The target is the HTH OST-type domain of bovine meiosis regulator and mRNA stability factor 1: RTKQFSKDVVDLLRHQPHFRMPFNKFIPSYHHHFGRQCKLAYYGFTKLLELFEAIPDILQVLECGEEKILTLTEVE

The starting design is a minibinder of 91 residues: MLEALRREIARLARRGDKESLFEMQEILTLLLGAVEEAEGVSGREMRAAREALRIARRAIRRNRHYFDGLTLYWWRAIRREIEEELRRKAQ

The two are predicted to dock like this:
């Protein structure tokens, strides 16, 4: 199931400036981009950060001061 | 499960800080998923889910300054989606 999420993440972030976006905007941006909700429980998680930590080959979470920034791992 | 999610939403709303309000986004997606997976929703569960939505709406409205237009649109969308699913699952 996380393989499908990884594809969604790559698709979403490739449309973002510099392939980066704020952590706090992921869920609304996902919904806007795909027209469907990001459902964490479908992937077996209750926290978005945990789901992201399950796909480190695809996405990294960077701490920039008090903000978290999502970025594609170099490959995609 | 619905009552636990209502309790979490209430806890986050009482804190009312920026981090807690953004954490509600996650809880609302869990609430939607829980209602979708249920075969039916009892009267008690229905009241818990609707109370969760009322609490979240109030907290978000009081703290709109934390949110951009995309996020406010998302909130309206997920609230509508949860309400629609609750109607479908009413017992």
């Amino acid at each position: 199931r996380t393989k499908q999420f990884s594809k969604d993440v790559v698709d979403l972030l490739r449309h973002q400036p510099h392939f980066r976006m704020p952590f706090n905007k992921f869920i609304p941006s996902y919904h806007h981009h795909f027209g469907r909700q990001c459902k964490l429980a479908y992937y077996g998680f209750t926290k978005l950060l945990e789901l992201f930590e399950a796909i480190p080959d695809i996405l990294q979470v960077l701490e920039c001061g008090e903000e978290k920034i999502l970025t594609l791992t170099e490959v995609e | 499960m619905l009552e636990a999610l209502r309790r979490e939403i209430a806890r986050l709303a009482r804190r009312g800080d920026k981090e807690s309000l953004f954490e509600m986004q996650e809880i609302l997606t869990l609430l939607l998923g829980a209602v979708e997976e249920a075969e039916g929703v009892s009267g008690r569960e229905m009241r818990a889910a609707r109370e969760a939505l009322r609490i979240a709406r109030r907290a978000i409205r009081r703290n709109r300054h934390y949110f951009d237009g995309l996020t406010l649109y998302w909130w309206r969308a997920i609230r509508r989606e949860i309400e629609e699913e609750l109607r479908r699952k009413a017992q």

The site combines a helical face of the target, including Ile27, Pro28 and His31, with neighboring loops that carry Gln37, Lys39, Leu40 and Thr46. The binder covers it mainly with helices 2 and 4, while its acidic side chains pair with target Lys25, Lys39 and Lys47.

Every structure and outcome here is computed, and none comes from a measurement. Each variant changes the binder and is compared with the reference, meaning the best design so far.

## Variant 1: positions 36, 71 and 74

Glu36Trp + Thr71Phe + Trp74Ala makes predicted binding far weaker. In the reference, Glu36 pairs with target Lys39, Thr71 rests on target Pro28, and Trp74 spans target Ile27, Pro28, His31 and Gln37. The variant cannot be placed reliably on the target. Losing the broad tryptophan ring is a plausible cause, but the three changes cannot be separated.

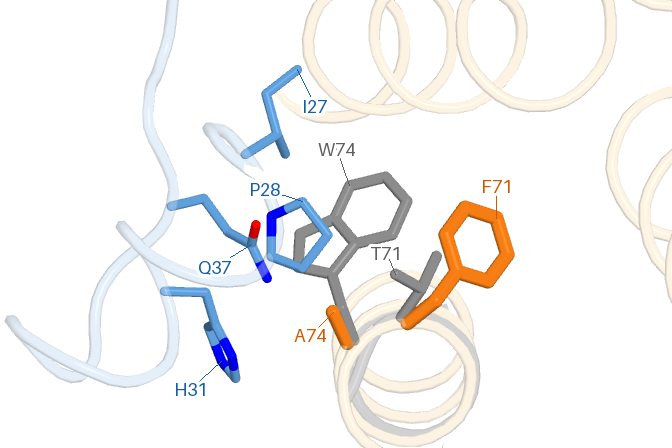
Trp74Ala and Thr71Phe near target Ile27, Pro28, His31 and Gln37, with old side chains gray, new ones orange and target residues blue. Each close-up shows one of several predicted models, with close polar atoms joined by dashes; a bond that most other predictions lack is treated as absent in the text.

## Variant 2: positions 25 and 77

Judged against the reference, Gln25Phe + Ala77Ser improves predicted binding. On helix 2, Gln25 hydrogen-bonds to the backbone of target Asn24 and touches target Pro28, whereas Phe25 finds no lasting partner. Position 77, on helix 4, only grazes target His31 and Gln37 either way. These contacts do not explain the gain. Both changes enter the reference.

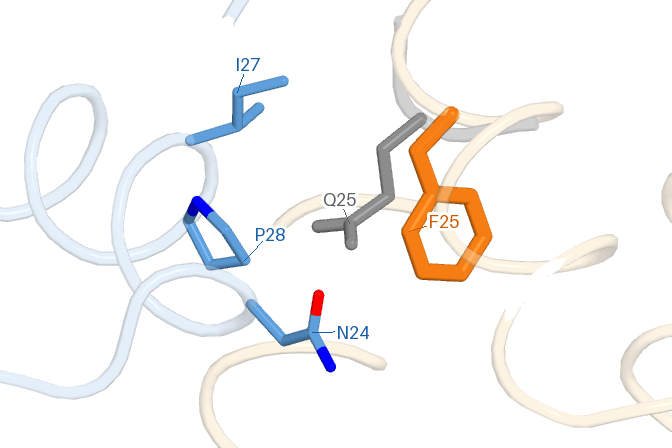
Gln25Phe with target Asn24, Ile27 and Pro28.

## Variant 3: positions 26, 29 and 71

Bearing Glu26Val + Thr29Phe + Thr71Tyr, the binder is predicted to bind far less strongly. In the reference, Glu26 lies against target Leu40 and Leu48 and hydrogen-bonds to the latter's backbone, while Thr29 and Thr71 touch target Ile27 and Pro28. Valine's side chain cannot make that bond, and the new rings may crowd the interface, though no trustworthy binding arrangement emerges to check this.

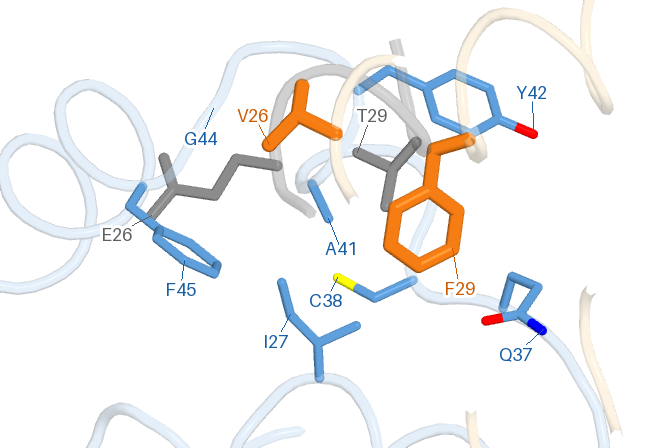
Glu26Val and Thr29Phe with target residues including Ile27, Gln37, Tyr42 and Phe45.

## Variant 4: positions 26, 68 and 78

Predicted binding after Glu26Tyr + Asp68Tyr + Ile78Asn is far worse than that of the reference. The changes remove Glu26, the loop charge at Asp68 that pairs with target Lys25, and the hydrophobic Ile78 beside target Gln37. The binder's placement becomes uncertain, and no single change can be blamed.

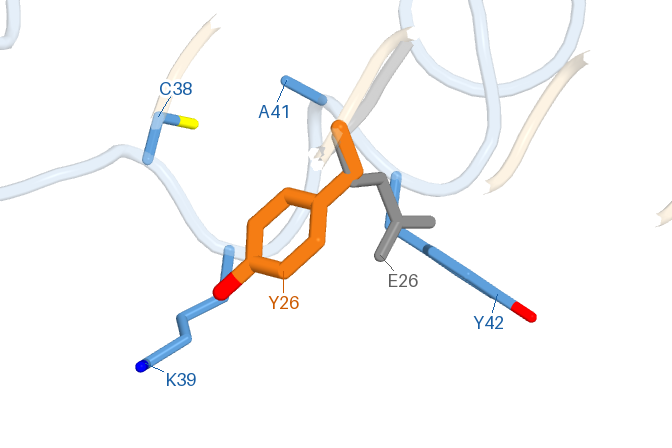
Glu26Tyr, with the old binder overlaid on the new pose, near target Cys38, Lys39, Ala41 and Tyr42.

## Variant 5: position 22

For Phe22Leu, the predicted verdict is steady binding. Leucine sits against target Asn24 as phenylalanine does, suggesting that this helix 2 contact needs no aromatic ring. The reference keeps Phe22.

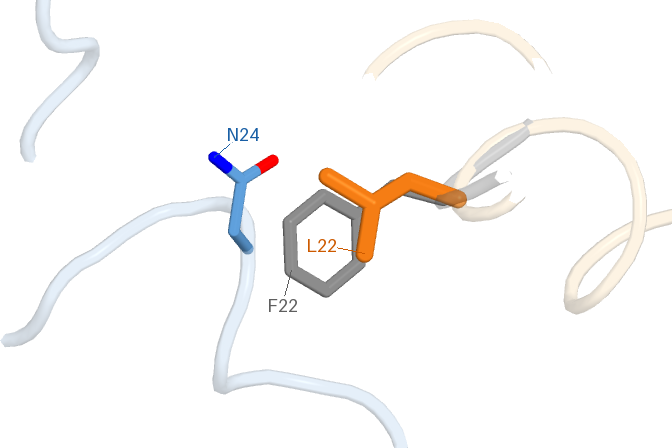
Phe22Leu beside target Asn24.

## Variant 6: position 40

Gly40Ser is about neutral for predicted binding. This loop position makes no lasting target contact with either residue. A salt bridge appears elsewhere, between binder Glu26 and target Lys47, without evident benefit. The reference stands.

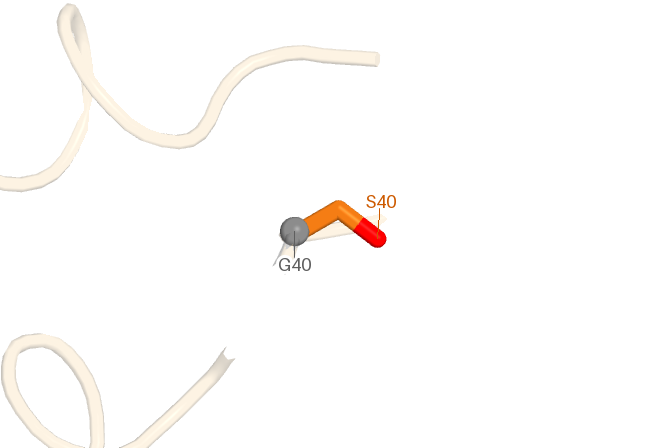
Gly40Ser, with no target residue near enough to draw.

## Variant 7: position 78

Ile78Ala makes predicted binding weaker. Isoleucine on helix 4 presses against target Gln37, which alanine scarcely reaches, and binder Glu81 also loses its packing there. The side chain is probably too small to support this edge of the interface, and Ile78 stays.

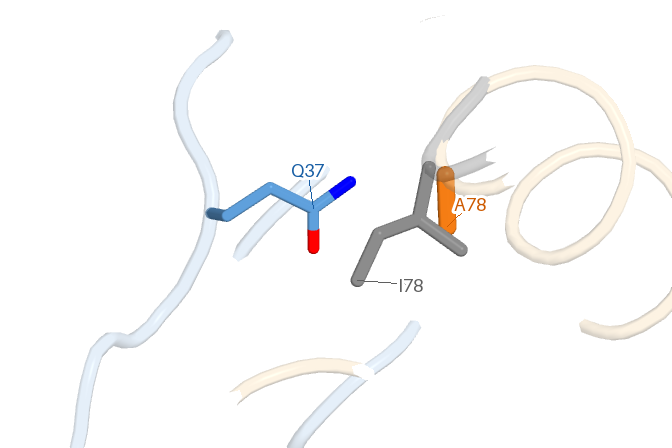
Ile78Ala beside target Gln37.

## Variant 8: positions 4, 40 and 71

Compared with the reference, Ala4Arg + Gly40Ser + Thr71Asp gives slightly better predicted binding. Position 4, on helix 1, and position 40 have no stable target contacts before or after. On helix 4, Asp71 trades threonine's contact with target Pro28 for a salt bridge to target Lys25. Binder Phe25 now meets that proline, and Ser77 hydrogen-bonds to target His31. All three changes carry forward, though none can be credited alone.

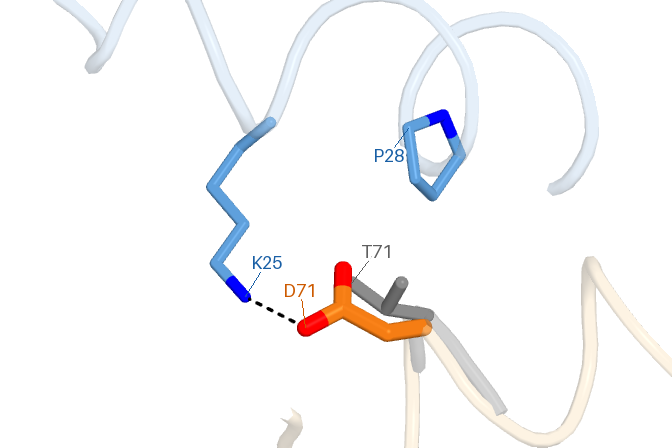
Thr71Asp with target Lys25 and Pro28.

## Variant 9: position 71

With Asp71Thr, the binder is predicted to bind about as strongly as before. This reversal gives up the salt bridge to target Lys25 and restores threonine's contact with target Pro28. The two interactions seem roughly interchangeable, so the bridge alone does not account for the previous gain. Asp71 stays.

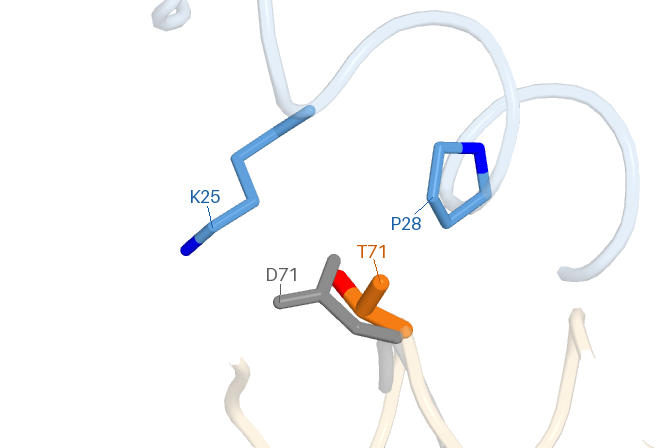
Asp71Thr with target Lys25 and Pro28.

## Variant 10: positions 30, 70 and 77

After Leu30Gln + Leu70Asn + Ser77Tyr, computed binding falls far below that of the reference. Gln30 exchanges packing against target Leu40 and Thr46 for a hydrogen bond to the latter's backbone. Asn70 only brushes target Pro28 and His32, which leucine covers, and Tyr77 leans on target His31 in place of serine's hydrogen bond. Making both leucines polar may cost valuable hydrophobic contact, although the bulky tyrosine could also contribute.

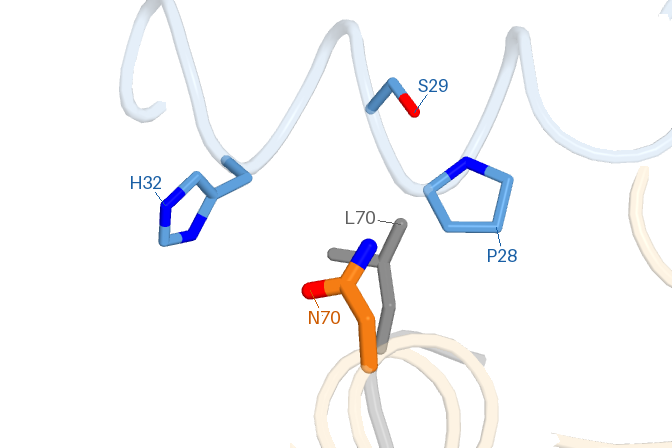
Leu70Asn with target Pro28, Ser29 and His32.

## Variant 11: positions 19 and 22

The verdict on Glu19Thr + Phe22Thr is little change in predicted binding. Position 19 loses only glancing contact with target Asn24 and Lys68, while Thr22 keeps touching target Asn24 and adds target Phe23. Elsewhere, binder Glu26 loses its backbone hydrogen bond, but binder Lys18 pairs with target Glu67 and binder Tyr66 bonds to target Asn24, perhaps compensating. Neither change is kept.

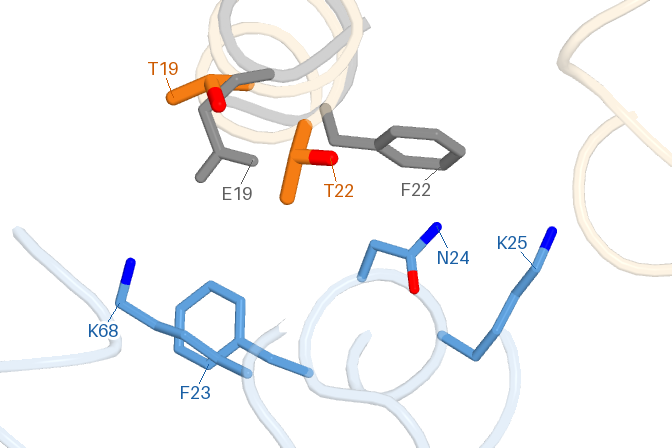
Phe22Thr and Glu19Thr with target Phe23, Asn24, Lys25 and Lys68.

## Variant 12: positions 46, 71 and 78

Met46Arg + Asp71Ala + Ile78Thr is roughly neutral for modelled binding. Position 46, on helix 3, stays out of the interface, and Ala71 loses the salt bridge to target Lys25. Thr78 replaces packing against target Gln37 with a hydrogen bond, which may be why threonine is tolerated here when alanine is not. The reference is unchanged.

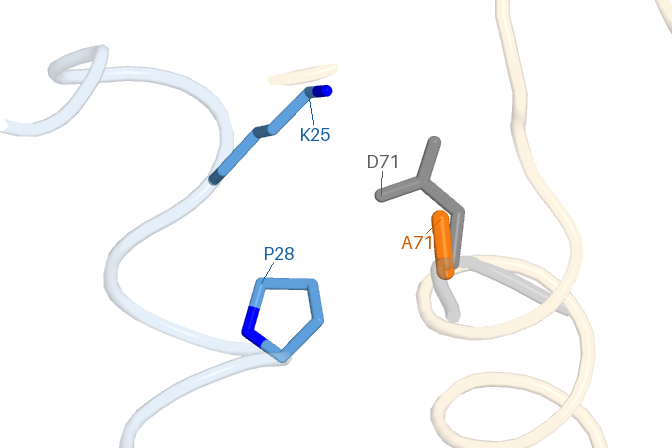
Asp71Ala with target Lys25 and Pro28.

## Variant 13: position 26

Glu26Ala weakens predicted binding. In the current reference, glutamate extends from helix 2 along target Ile27 and Leu48 and accepts a hydrogen bond from the latter's backbone. Alanine merely skims target Ile27 and Leu40. Since variant 11 loses the bond without penalty, the side chain's reach and packing probably matter too. Glu26 stays.

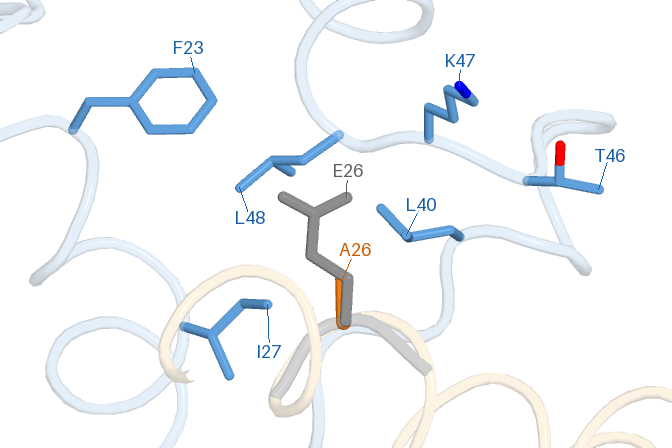
Glu26Ala with target Phe23, Ile27, Leu40, Thr46, Lys47 and Leu48.

## Variant 14: positions 22, 30 and 81

Relative to the reference, Phe22Leu + Leu30His + Glu81Leu diminishes predicted binding. Leu22 still touches target Asn24. His30 retains leucine's contacts, adding target Ala41 and a bond to the backbone of target Thr46. Leu81 touches target Gln37 but cannot hydrogen-bond to it as glutamate does. Phe22Leu is neutral in variant 5, so suspicion falls on a polar ring at 30, the lost bond at 81, or both.

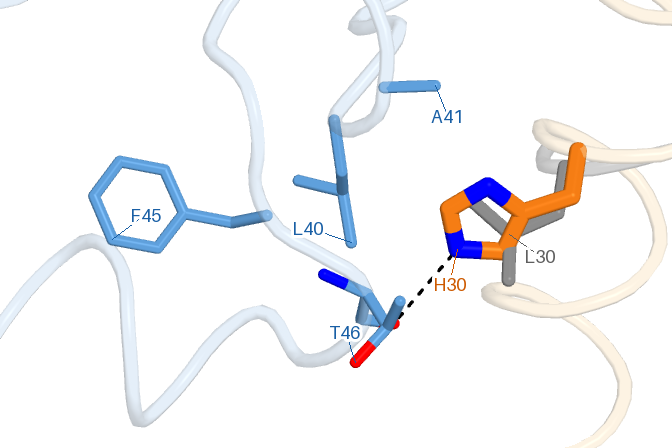
Leu30His with target Leu40, Ala41, Phe45 and Thr46.

## Variant 15: position 33

Carrying Gly33Glu, the binder is predicted to bind more strongly. Glycine at this helix 2 position has no sustained target contact. Glutamate lies along target Lys39, Leu40 and Ala41 and hydrogen-bonds to the backbone of target Leu40, Ala41 and Tyr42. A carboxylate suits the free backbone NH groups at the start of a helical turn, which likely outweighs the packing lost by binder Thr29 and Leu32. The change is kept.

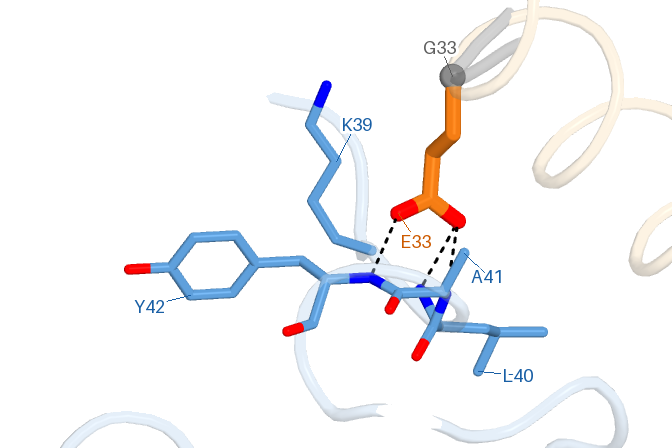
Gly33Glu with target Lys39, Leu40, Ala41 and Tyr42.

## The resulting design

The best design overall is variant 15: MLERLRREIARLARRGDKESLFEMFEILTLLLEAVEEAESVSGREMRAAREALRIARRAIRRNRHYFDGLDLYWWRSIRREIEEELRRKAQ

It carries Ala4Arg + Gln25Phe + Gly33Glu + Gly40Ser + Thr71Asp + Ala77Ser. Its predicted binding is far better than the starting design's, and its interface is modelled with confidence.

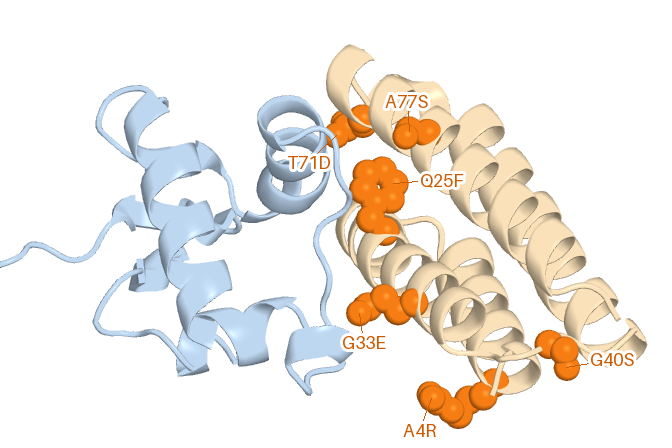
The whole final complex, with the target pale blue, the binder pale orange and side chains that differ from the start as orange spheres.

## What this target wants

The predictions favor glutamates on binder helix 2 that reach the target's backbone: Glu26 at target Leu48, and Glu33 at target Leu40 through Tyr42. They also favor enough side chain at binder position 78 to engage target Gln37. Single changes support each of these.

Grouped changes suggest, less firmly, keeping hydrophobic Leu30 against target Leu40 and Thr46, Leu70 and aromatic Trp74 around target Pro28, and a hydrogen-bonding Glu81 beside target Gln37. Binder Phe25 and Ser77 are favored as a pair. Position 22 accepts phenylalanine, leucine or threonine, and position 71 accepts aspartate, threonine or alanine.

The predictions argue against alanine at binder positions 26 and 78. They also disfavor combinations that strip away Trp74, make the interface leucines at 30 and 70 polar, or put large rings at 26, 29, 68 or 71.